Shaping a minibinder against RNA polymerase sigma-70

The starting design is a helical minibinder of 63 residues, and the modelling cannot say with confidence where it sits on its target, the RNA polymerase subunit sigma-70 from Gammaproteobacteria.

Target sequence, possibly a single domain of the protein: MTTSEFEQLLSSSNGRIWALARKYGTNGDAEDLYQEILEQLWRSYKSFRGESKPETWIYRVGVNTAMTRLRKSVKQREAVALVSEQVGGAALSGERCQADILQDFIRVLNDVDASILMMYLDGLTGQEMASVLGIKVNSIQVRINRMKSFFSERYVEGE

Starting binder: MLLEYMKKEIKKMPKTDSPLREQLAARLFIFEVLVESGKVSPEIEEKFEKNFEKLLKKYKKSQ

This is the structural model for those sequences.
Amino acid sequence: MTTSEFEQLLSSSNGRIWALARKYGTNGDAEDLYQEILEQLWRSYKSFRGESKPETWIYRVGVNTAMTRLRKSVKQREAVALVSEQVGGAALSGERCQADILQDFIRVLNDVDASILMMYLDGLTGQEMASVLGIKVNSIQVRINRMKSFFSERYVEGE
Amino acid sequence: MLLEYMKKEIKKMPKTDSPLREQLAARLFIFEVLVESGKVSPEIEEKFEKNFEKLLKKYKKSQ
């Protein structure tokens, strides 16, 4: 990809890059993550050979950057992760509770599963997610099903 | 069925950077888990329907 093509792609994709940074960023860190995603895109655009849509490539770079950053911050969040709150099924029907619970759930997933869930929520197909992660489409569906079971065990208590 | 309705409505939406779309997708995921776990009472279904319709109206108005 040429520098001119890259600059046009960044201009048209700026909102998507900010959305990734806000989704994965901690309080006050979204701007830092945004800049780090831009840096990683800049370092890799000459290597991009059009093997996927440019938007999929941006998503891959953004998700990988965010997961790497999240791994570095895990030491700072170990105490928070150990104190997770369980919420009964009735509470899951509330507007505020649903958003908080899903964010907490994403934080306890491994990197691959967190990426899959975030892409799933963004409306990516199984084939698109498989392309981003370099794994088989069947593995996407298996992991989504396992995440649903894990979510149910963690947040939807047995009766 | 509310689940199939929610899936259909979200599938119609363009893959855009919209916080409201993300909230709607999150509700779909949670409701899917409840359905698959057999934990949907009429009260829970009514609350999900009302909340989904409220957000869907906001989403459509923002487009």

Every structure and outcome here comes from computation, and none from measurement. Each design mutates the running best, which at first is the starting binder.

1. Problem: Would you say R27→F/S37→N pushes predicted affinity up or down? Solution: Neither, it seems. Helix 2 trades a positive charge for an aromatic ring and a hydroxyl for an amide. The binder has no reliable placement before or after, and we keep the start.

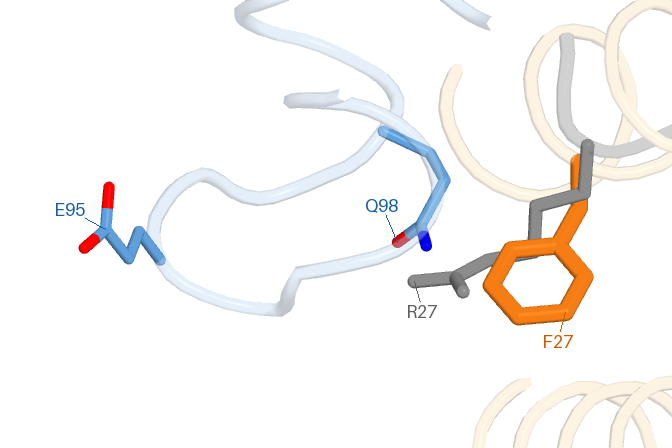
R27→F with target E95 and Q98, showing the old side chain in gray, the new one in orange and target residues in blue. In every panel, a dashed line is a polar contact in that particular model; the text follows the consensus of the predictions, so the two can differ.

2. Problem: What consequence does F48→V have for modelled binding? Solution: Essentially none. An aromatic ring on helix 3 shrinks to a small branched group, the pose stays uncertain, and the mutation is set aside.

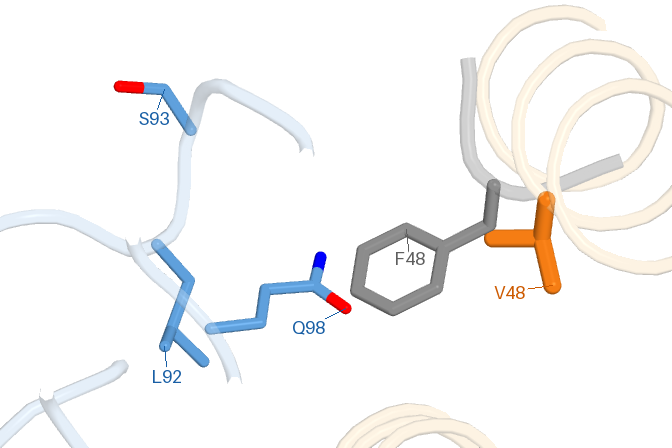
F48→V with target L92, S93 and Q98.

3. Problem: Does F29→M strengthen predicted binding? Solution: No, it is expected to weaken. A flexible chain replaces a rigid ring on helix 2. Both are hydrophobic, so shape may matter here, but there is no dependable pose in which to check.

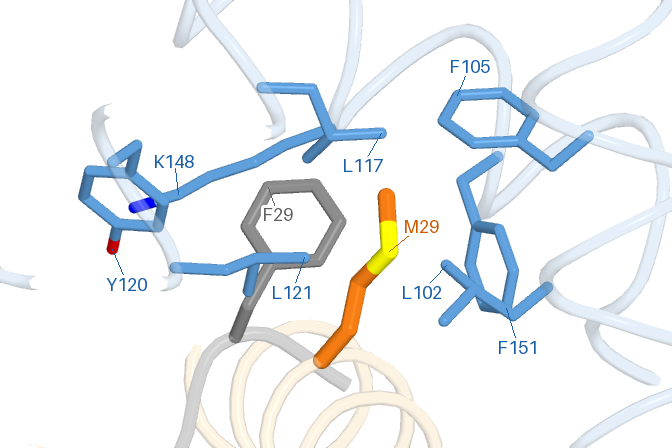
F29→M among target L102, L117, Y120, L121 and F151.

4. Problem: Which way does F48→W move computed affinity? Solution: Hardly either way, so the start remains the running best. The binder is still unplaced, and enlarging this helix 3 residue does no more than shrinking it.

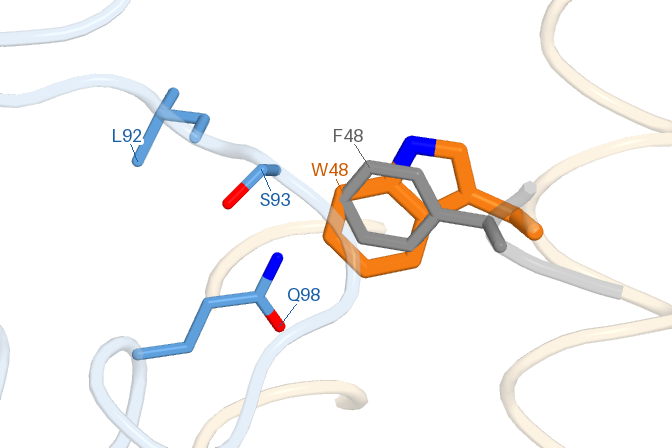
F48→W with target L92, S93 and Q98.

5. Problem: What does K15→L/F29→T/F48→Y/N51→R do to binding? Solution: It is predicted to weaken. A loop loses a charge, helix 2 loses a ring, and helix 3 gains a hydroxyl and a charge. Losing F29 echoes design 3, but with mixed mutations and no trustworthy contacts we cannot assign blame.

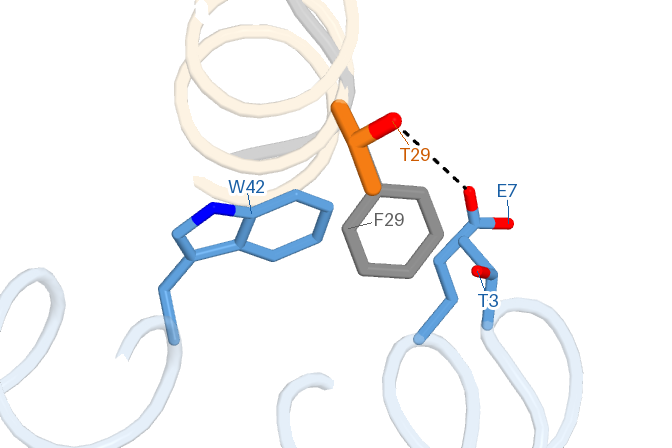
F29→T with target T3, E7 and W42, the old binder overlaid on the new pose.

6. Problem: Does D17→I/V33→E tighten modelled binding? Solution: No, the prediction worsens. An acid leaves a loop, and another replaces a hydrophobic residue on helix 2. Neither version settles on the target, so contacts offer no explanation.

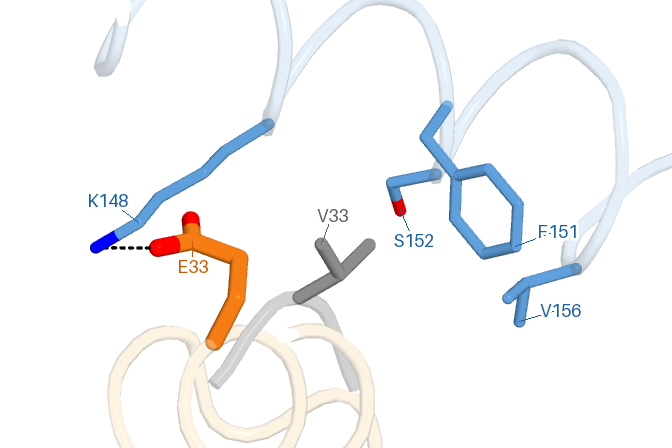
V33→E with target K148, F151, S152 and V156.

7. Problem: Do you expect K15→V/I30→R to raise or lower affinity? Solution: Predicted affinity rises, and this becomes the running best. A credible pose now appears. In the loop, V15 rests against target Y59 and D122. On helix 2, R30 lies against target Q98 and F151 and hydrogen-bonds to Q98 and the backbone of Y155. Arginine's long stem and polar tip plausibly suit this mixed surface, though either mutation could be responsible.

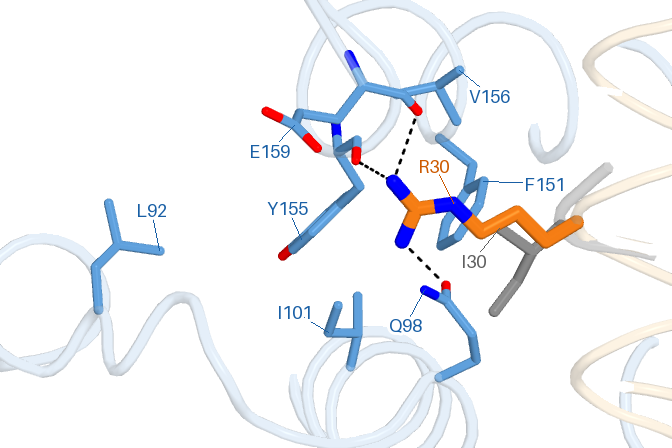
I30→R with target Q98, F151, Y155 and V156.

8. Problem: What follows for binding from V33→D? Solution: It is predicted to become far weaker. V33, on helix 2, nestles against target K148, F151 and S152, and with aspartate the defined pose is lost. Burying a carboxylate beside an aromatic ring probably costs more than the nearby lysine repays.

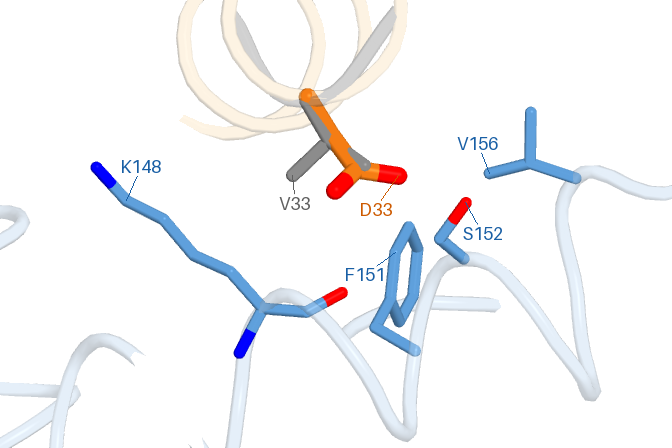
V33→D overlaid on the earlier pose, with target K148, F151, S152 and V156.

9. Problem: Is binding stronger with F29→N/K39→Y? Solution: No, it is modelled as much weaker. F29 fills a largely hydrophobic pocket formed by target L102, L117, Y120, L121, K148 and F151, whereas the binder's loop residue K39 only grazes target S152. The variant cannot be placed reliably. A small polar amide in that pocket is the likelier cause, although it is not tested alone.

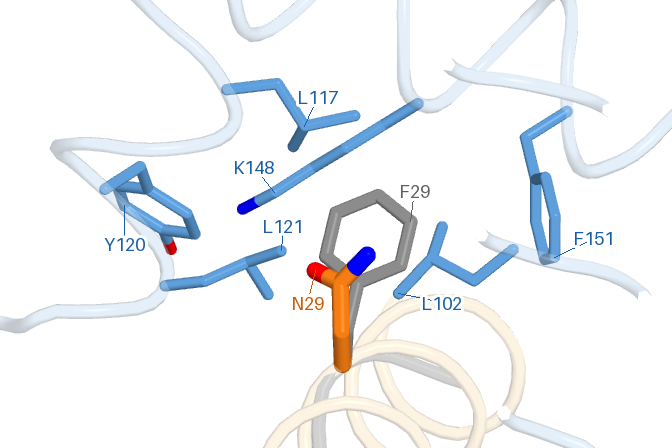
F29→N overlaid on the earlier pose, with target L102, L117, Y120, L121 and F151.

10. Problem: Does A25→V send predicted affinity up or down? Solution: Up, by a large margin, giving a new running best. On helix 2, A25 scarcely reaches target L121, while valine packs against it. R30 also gains contact with target V156. The added methyl groups probably fill a hydrophobic gap and help seat the helix.

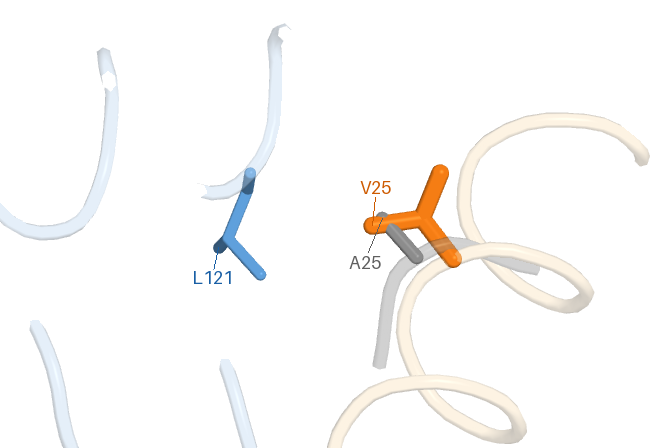
A25→V with target L121.

11. Problem: What effect does R30→L have on binding? Solution: Computed binding weakens. Leucine still touches target Q98 but gives up arginine's hydrogen bonds to Q98 and the Y155 backbone, along with its contact with target V156. Binder E32 gains packing against target K148, evidently too little to compensate. Position 30 seems to need reach and a polar tip.

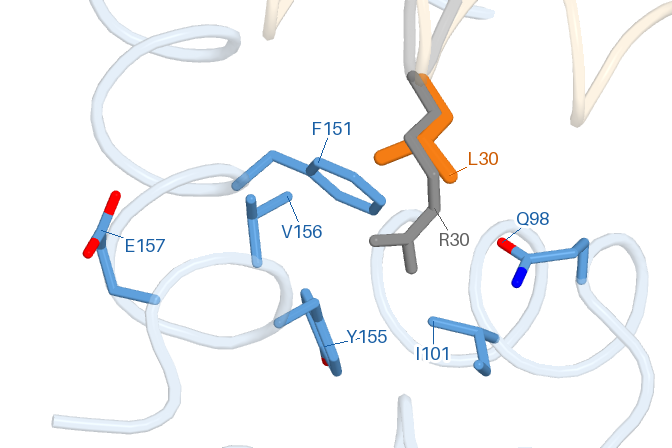
R30→L with target Q98, F151, Y155 and V156.

12. Problem: Does A26→E/F29→Q/E36→H/S37→F strengthen binding? Solution: No, it is predicted to be far weaker, and the pose becomes uncertain. In the running best, A26 tucks against target Q98, A99 and L102, F29 fills its pocket, E36 forms a salt bridge with target K148, and S37 hydrogen-bonds to target S152. Putting polar groups at the packing positions while removing the acid and hydroxyl could disrupt helix 2 at any of these points.

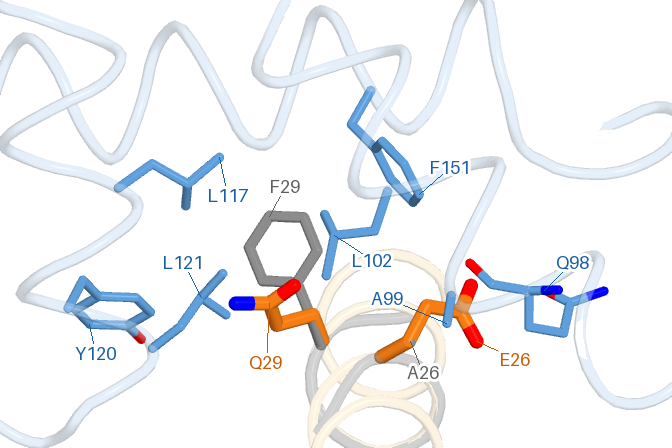
A26→E/F29→Q overlaid on the earlier pose, with target Q98, A99, L102, L121 and F151.

13. Problem: In which direction does F29→M/V33→D/S37→N/K39→Y shift expected affinity? Solution: Sharply down. No clear pose remains to preserve the packing of F29 and V33, or the contacts of S37 and K39 with target S152. F29→M and V33→D each hurt alone in earlier designs, making them the leading suspects.

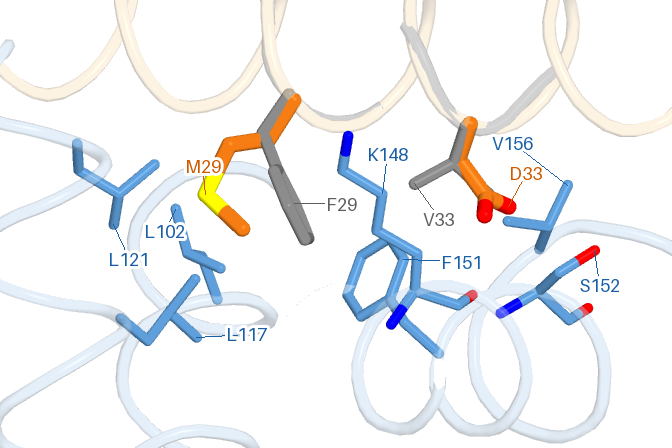
F29→M/V33→D overlaid on the earlier pose, with target L102, L121, K148, F151 and S152.

14. Problem: What happens to binding with Q23→E/K39→R/S41→T/K61→A? Solution: It is predicted to strengthen, and the whole set enters the running best. On helix 2, Q23 only brushes target E95, R96 and A99, whereas E23 packs against target C97 and Q98 and hydrogen-bonds to the backbone of Q98 and A99. Carboxylates are good partners for exposed backbone NH groups. R39 turns a glancing contact with target S152 into a hydrogen bond. Binder positions 41 and 61 make no lasting target contact before or after, so E23 and R39 are the likelier contributors, though neither is isolated.

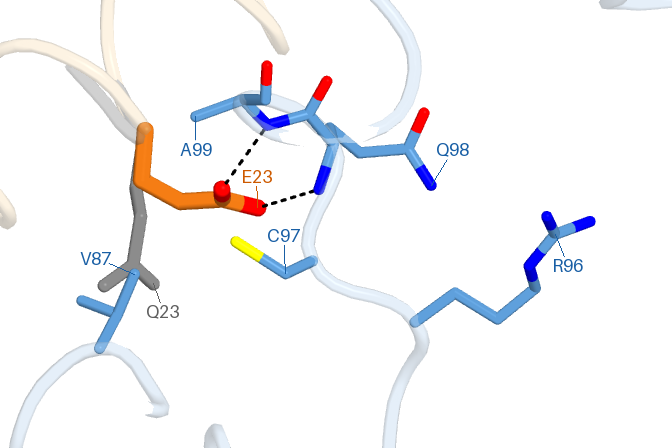
Q23→E with target R96, C97, Q98 and A99, the old binder overlaid on the new pose.

15. Problem: Does V25→R/A26→S improve binding? Solution: No, predicted binding is much weaker. R25 still meets target L121 and adds a salt bridge to target D122, while binder V15 loses its contact with D122. S26 keeps alanine's neighbours. These contacts hardly explain so large a drop, though stripping water from the new polar groups may be costly.

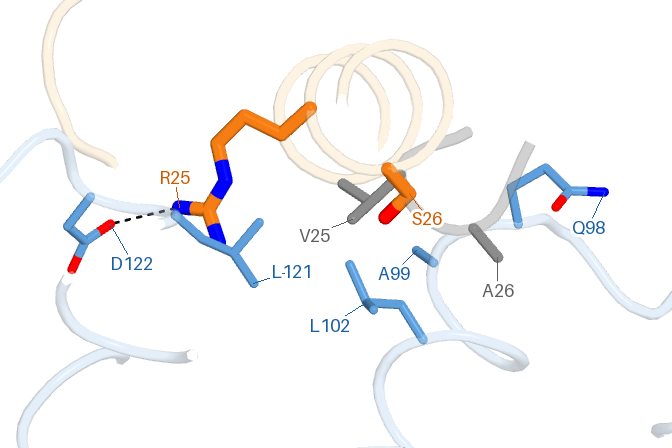
V25→R/A26→S with target Q98, A99, L102, L121 and D122.

16. Problem: Would you guess that A26→M/K54→M lifts or lowers computed affinity? Solution: It lowers it greatly. M26 still touches target Q98 and L102 but trades A99 for F151. Meanwhile E23 loses its packing against target C97, F29 leaves target L102, and R30 loses its bond to the target Y155 backbone. Position 54, on helix 3, has no steady target contact either way, so the bulk of M26 probably levers helix 2 out of place.

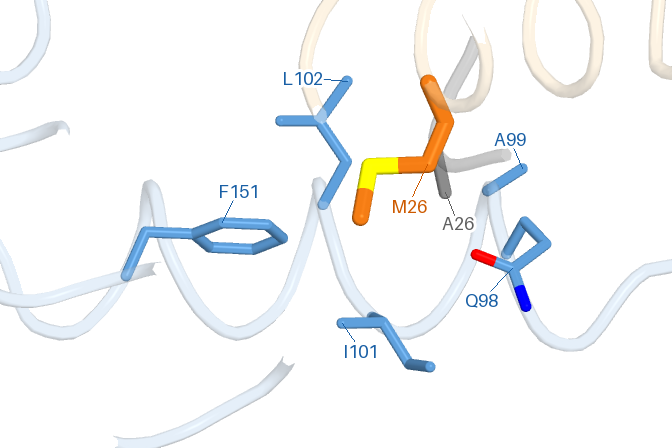
A26→M with target Q98, A99, I101, L102 and F151.

The best overall is design 14, which carries K15→V/Q23→E/A25→V/I30→R/K39→R/S41→T/K61→A. Its interface is confidently modelled, and its predicted binding is far better than that of the start.

Final binder: MLLEYMKKEIKKMPVTDSPLREELVARLFRFEVLVESGRVTPEIEEKFEKNFEKLLKKYKASQ

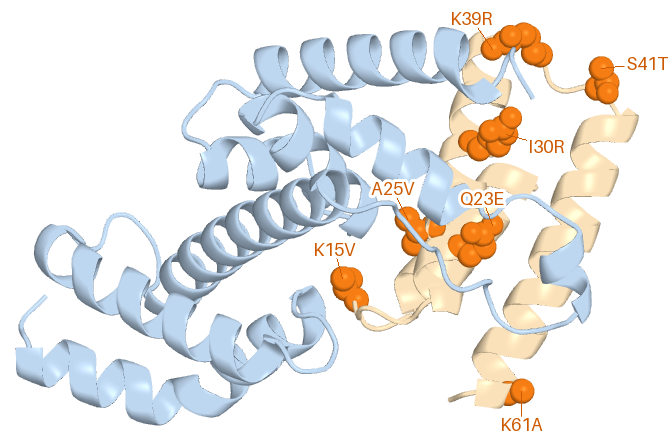
The whole final complex, with the target pale blue, the binder pale orange and side chains that differ from the start as orange spheres.

What, then, does this target want? The predictions favor a helix with a closely fitted hydrophobic face. Its centre is an aromatic ring, F29, in the pocket lined by target L102, L117, Y120, L121 and F151. Around it sit a small residue, A26, against target A99 and L102, and compact branched residues, V25 against target L121 and V33 against target F151.

At the rim, the predictions favor matched polar partners. E23 bonds to the target backbone at Q98 and A99, R30 to target Q98 and the Y155 backbone, and R39 to target S152. In the final model, binder E32 and E36 also pair with target K148, and binder R21 with target D122, although no design tests these salt bridges separately.

The predictions argue against replacing the ring at binder position 29, putting an acid at 33, or removing the polar tip at 30. With less certainty, because the mutations come in groups, they also disfavor bulk or polarity at 26 and arginine at 25, even when that arginine adds a salt bridge.